Editing a minibinder against the flagellar protein FliT

The target is FliT from Ferrimonas: MNQNQLNQVSQRISELLKEIEQADVEHRDPLLSQLDEQIKARKACLSELLTTELAKDPNWLRLQLDISRALAAQAKAELAKQQQQLGGYRKGRKQVSVYQNIELGK

The starting binder is: SEEEELEEAEELLEEAEEGMDVLEELLDSGDEESEEKIEIIRIIAAIVLLSILGVIAIIIRRLRRRRRR

All structures and effects on binding here come from a structure prediction model, so they are plausible guesses rather than measurements.

What do M20Q and L27I do together? The binder's Met20 lies against target Leu65, Ser68 and Arg69, and its Leu27 against Pro58, Leu61 and Arg62.

Result: Computed binding hardly moves, and the starting design remains the running best. Gln20 adds hydrogen bonds to target Ser68, while Ile27 loses Arg62. The effects may be small or may cancel.

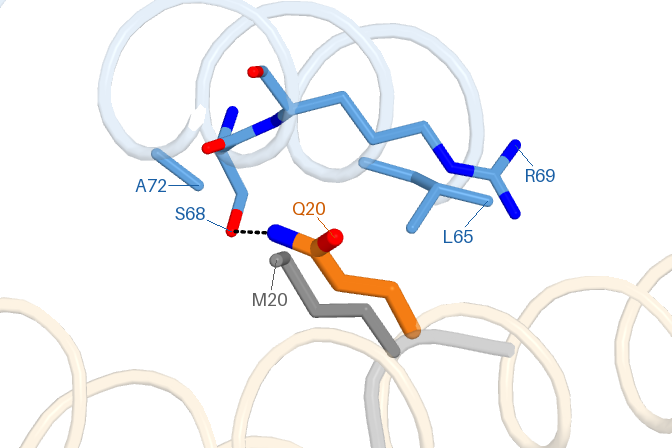
M20Q by target Leu65, Ser68 and Arg69, with the old side chain gray, the new one orange and target residues blue. In every panel, a dashed line is a polar contact in that particular model; the description keeps to bonds found in a majority of the models.

What about M20E with D21E? Next to Met20, the binder's Asp21 forms a salt bridge with target Arg69.

Result: The mutant ranks far worse and is dropped. It cannot be placed reliably on the target, possibly because a charge beside target Leu65 is costlier than neutral glutamine, though D21E may contribute.

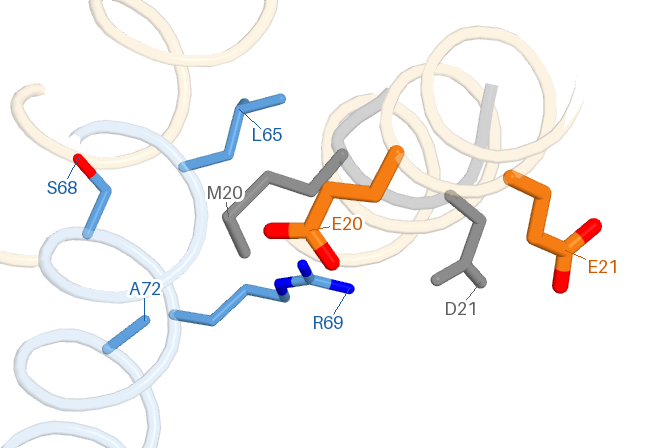
M20E and D21E by target Leu65, Ser68 and Arg69.

How do L27V and I56L fare? Binder Leu27 touches target Pro58, Leu61 and Arg62, while Ile56, on the binder's second helix, touches Ile39, Leu71 and Ala75.

Result: The modelled interaction gets weaker, so the pair is discarded. Val27 loses target Arg62, and Leu56 trades Leu71 and Ala75 for Leu17. Ile27 also lost Arg62 with no net cost, so that loss alone is a doubtful explanation.

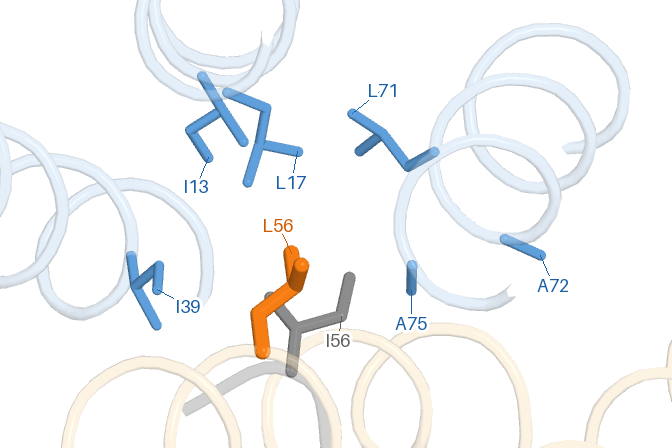
I56L among target Leu17, Ile39, Leu71 and Ala75.

What follows from L49F and R67N? Binder Leu49 rests against target Gln64, and Arg67, near the binder's end, against Val25.

Result: Computed binding goes up, making this the running best. Phe49 reaches target Leu46, Gln64, Leu65 and Ser68, whereas Asn67 only grazes the area around Val25. The larger ring probably fills space that leucine left open, but neither edit is tested alone.

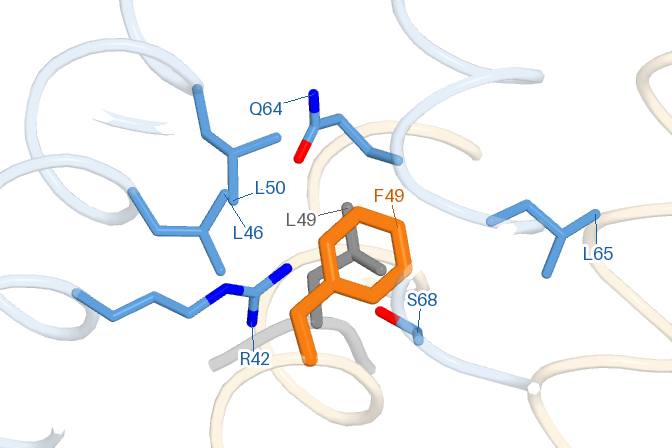
L49F among target Leu46, Gln64, Leu65 and Ser68.

What happens with L27P and N67H? Binder Leu27 meets target Pro58, Leu61 and Arg62 from the first helix, and Asn67 skims Val25 and Arg28.

Result: The pair is predicted to diminish binding greatly, yields no dependable bound arrangement, and is left behind. Proline lacks the backbone hydrogen that helices use for bonding and may distort this one, although histidine's share is unknown.

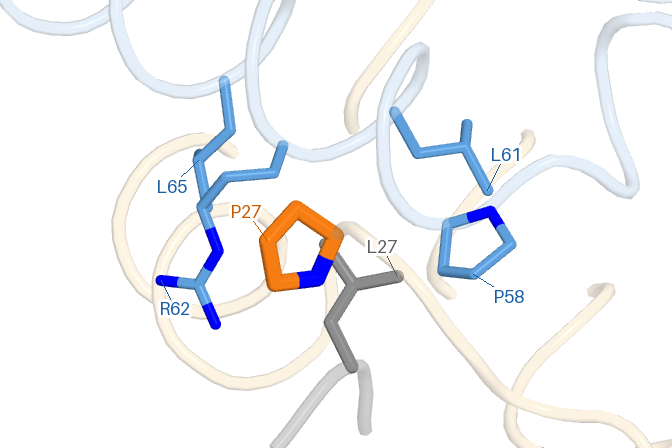
L27P, laid onto the earlier design's pose, by target Pro58, Leu61 and Arg62.

Does L6I make a difference? In the running best, binder Leu6 contacts target Leu79, Gln82 and Gln83.

Result: The mutant ranks about the same and is not kept. Ile6 exchanges target Leu79 for Leu86, plausibly an even trade of hydrophobic surface.

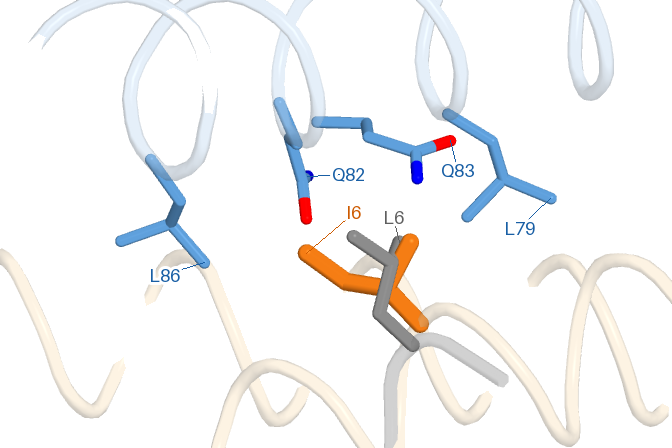
L6I by target Leu79, Gln82, Gln83 and Leu86.

How about E10Y and E17Q? Binder Glu10 brushes target Leu79 and Gln83, and Glu17 makes a salt bridge with Lys76.

Result: The modelled interaction holds steady, as does the running best. Tyr10 leans on target Leu79 and hydrogen-bonds to Gln83 and the Ala80 backbone, but Gln17 gives up the salt bridge. Gain and loss may offset each other.

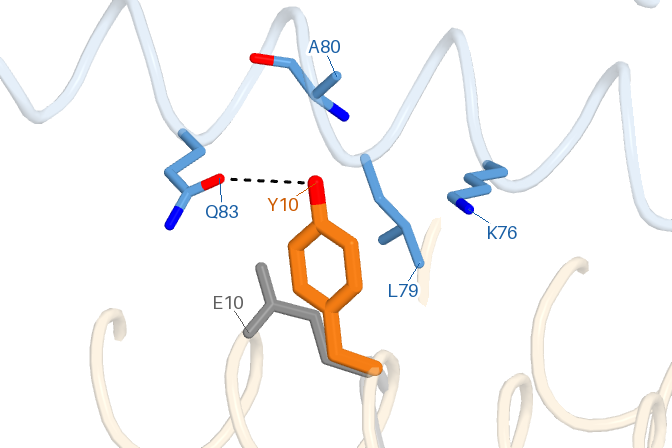
E10Y by target Leu79, Ala80 and Gln83.

What if I56L is paired with I52V? Binder Ile52 touches target Ser68, Leu71 and Ala72, and Ile56 now touches Leu17, Leu35 and Ile39.

Result: This mutant ranks better and becomes the running best. Val52 retains target Leu71 and Ala72, while Leu56 meets Leu17, Ile39 and Ala75. The positions are a helical turn apart, so the smaller valine may let leucine settle. Since I56L ranked worse alongside L27V, leucine cannot be called better in itself.

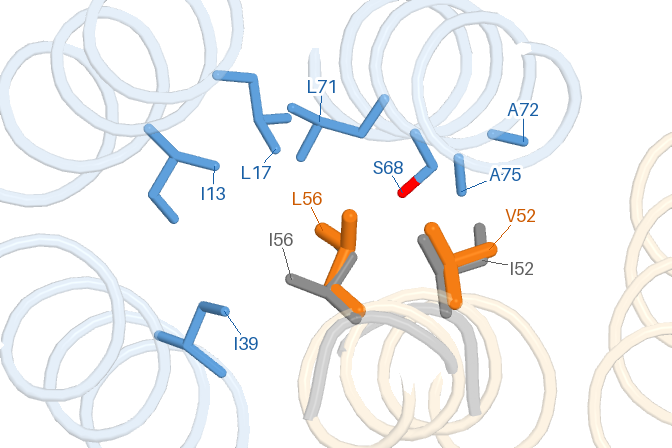
I52V and I56L among target Leu17, Ile39, Leu71, Ala72 and Ala75.

What does A57E do? The binder's Ala57 makes only glancing contact with target Ile39.

Result: The edit is predicted to boost binding and joins the running best. Glu57 lies along target Ile39 and Lys43 and forms a salt bridge with the lysine. This lone edit earns the credit, probably by supplying both reach and a complementary charge.

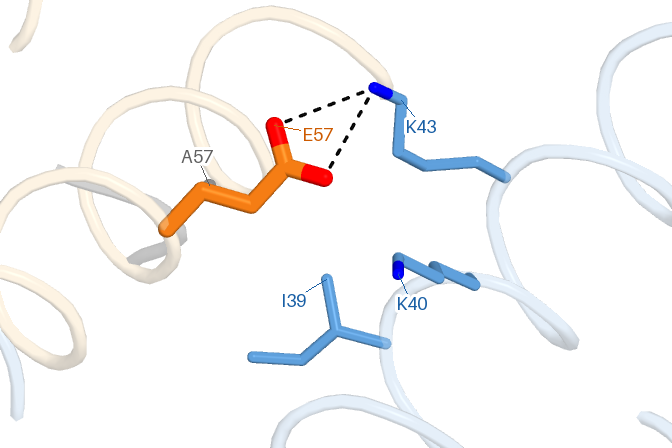
A57E by target Ile39, Lys40 and Lys43.

Where do G54I and R62I lead? Binder Gly54 has no lasting target contact, while binder Arg62 touches and hydrogen-bonds to target Gln82.

Result: Computed binding stays level, and neither edit is kept. Ile54 still finds no partner. Ile62 stays against target Gln82, and binder Arg66 takes over the hydrogen bonding, which may compensate.

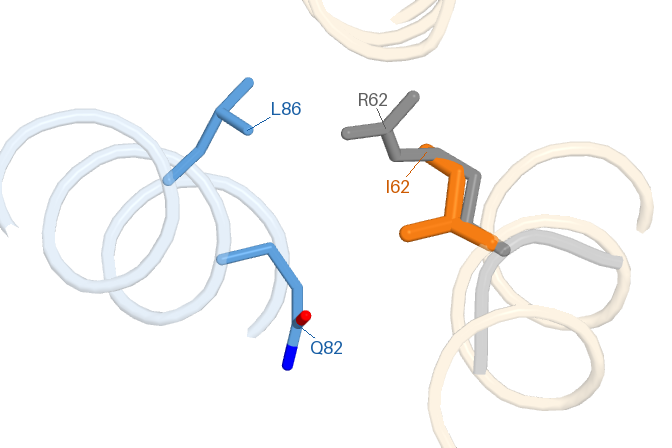
R62I by target Gln82 and Leu86.

What comes of L6I with L50F? Binder Leu6 now touches target Leu79, Gln82, Gln83 and Leu86, and Leu50 touches Lys43.

Result: Little change in binding is predicted, so the running best stands. Phe50 adds target Leu46 and Ser47, while Ile6 loses Leu79. A broader footprint apparently does not guarantee a net gain.

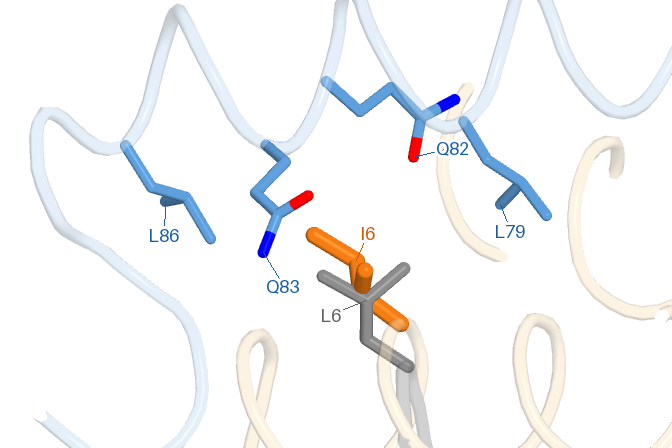
L6I among target Leu79, Gln82, Gln83 and Leu86.

And L6I with R62I? The binder's Leu6 and Arg62 both contact target Gln82, from different helices.

Result: The ranking is much the same, and the pair is set aside. Both isoleucines keep target Gln82, though Ile6 loses Leu79 and Leu86. Binder Glu3 picks up Leu86 and Arg66 bonds to Gln82, perhaps cushioning the change.

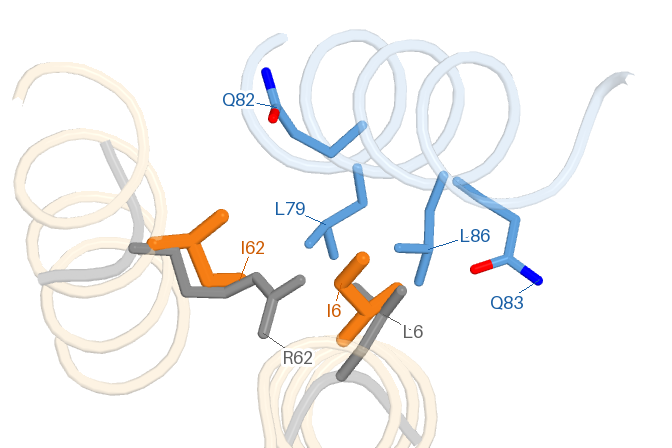
L6I and R62I by target Leu79, Gln82, Gln83 and Leu86.

What does R62I do alone? It replaces the binder arginine that hydrogen-bonds to target Gln82.

Result: The modelled interaction is about as strong as before, and the edit is not adopted. Ile62 touches target Gln82 and binder Arg66 again supplies a hydrogen bond, suggesting that arginine is dispensable at position 62.

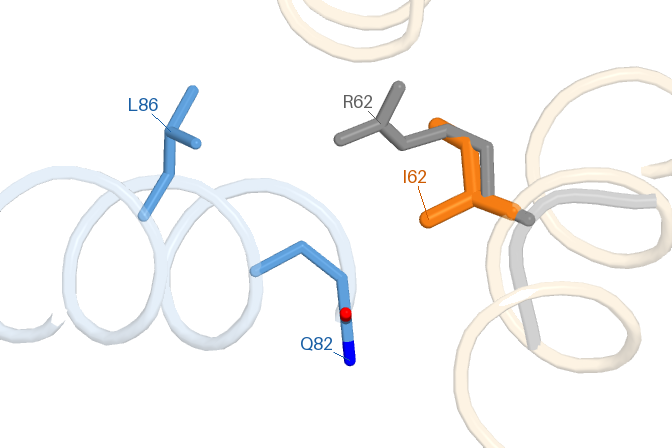
R62I beside target Gln82 and Leu86.

How do L23P and F49E play out? Binder Leu23 only skims target Leu65, while Phe49 sits among Leu46, Gln64, Leu65 and Ser68.

Result: Computed binding goes down sharply, with no trustworthy placement on the target, and the mutant is rejected. Either edit could be responsible: proline may kink the first helix, and glutamate brings a charge to a leucine-lined site.

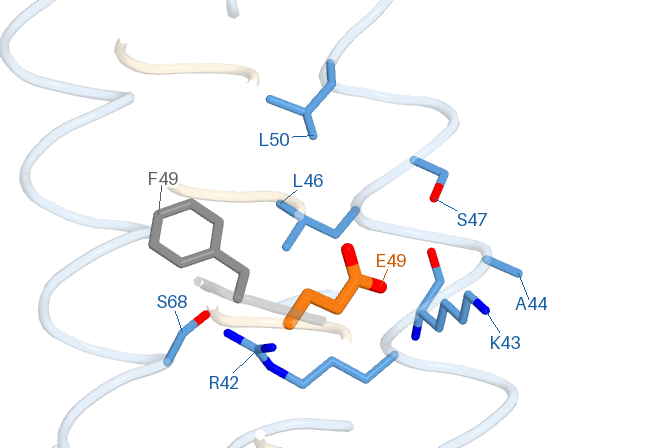
F49E by target Arg42, Leu46, Leu50 and Ser68.

What is the effect of V52I and I59Y? Binder Val52 contacts target Leu71 and Ala72, and Ile59 contacts Ala75, Glu78 and Leu79.

Result: The modelled interaction gets much weaker, and the running best is retained. Ile52 regains target Ser68, while Tyr59 leaves Ala75 and Leu79, reaches Leu17 and hydrogen-bonds to Glu78. Extra bulk on both sides of binder Leu56 may spoil the fit, but the edits' effects cannot be separated.

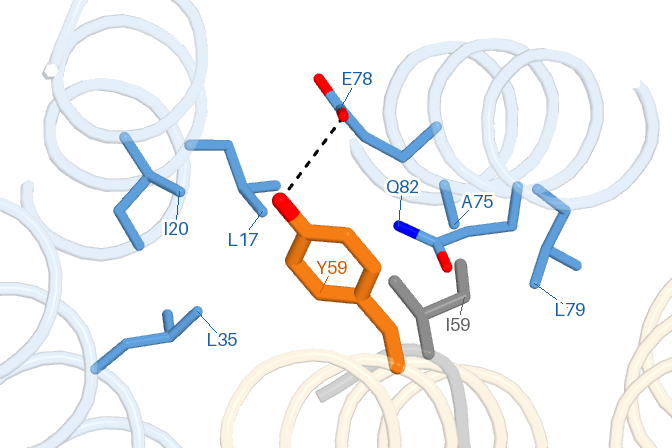
I59Y among target Leu17, Ala75, Glu78 and Leu79.

Does R42L matter? The binder's Arg42 lies against target Ala55.

Result: Predicted binding is essentially unchanged, so arginine stays. Leu42 also touches target Ala55, which suggests that this contact needs no charge.

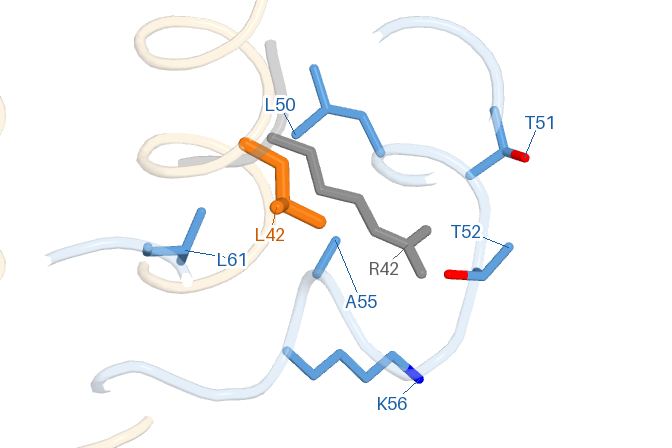
R42L by target Leu50, Ala55 and Lys56.

The best design overall carries L49F, I52V, I56L, A57E and R67N. It ranks far better than the start, and its interface is predicted with confidence: SEEEELEEAEELLEEAEEGMDVLEELLDSGDEESEEKIEIIRIIAAIVFLSVLGVLEIIIRRLRRRNRR

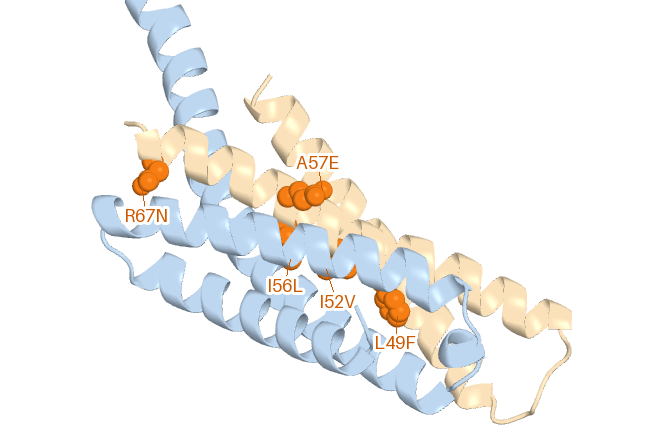
The final complex, with the target pale blue, the binder pale orange and side chains that differ from the start as orange spheres.

What does this target want from a binder? The predictions favor a closely fitted hydrophobic face on the binder's second helix: aromatic Phe49 by target Leu46 and Leu65, compact Val52 paired with Leu56, and aliphatic Leu53, Ile59 and Ile60. Alongside it, they favor Glu57 opposite target Lys43, the only gain traced to a single edit. Binder Asn67, which arrived with Phe49, ends up hydrogen-bonded to target Arg28 and the Val25 backbone.

On the first helix, the favored design keeps hydrophobic Leu6, Leu13, Met20 and Leu27. Its acidic residues face the target's positive charges: Glu17 meets Lys76, Asp21 and Glu24 meet Arg69, and Asp28 meets Arg62. Binder positions 6, 42 and 62 tolerate the aliphatic replacements tried. The predictions argue against proline in the first helix, glutamate at 20 or 49, and added bulk at 52 and 59 together, though each warning rests on mutants with paired edits.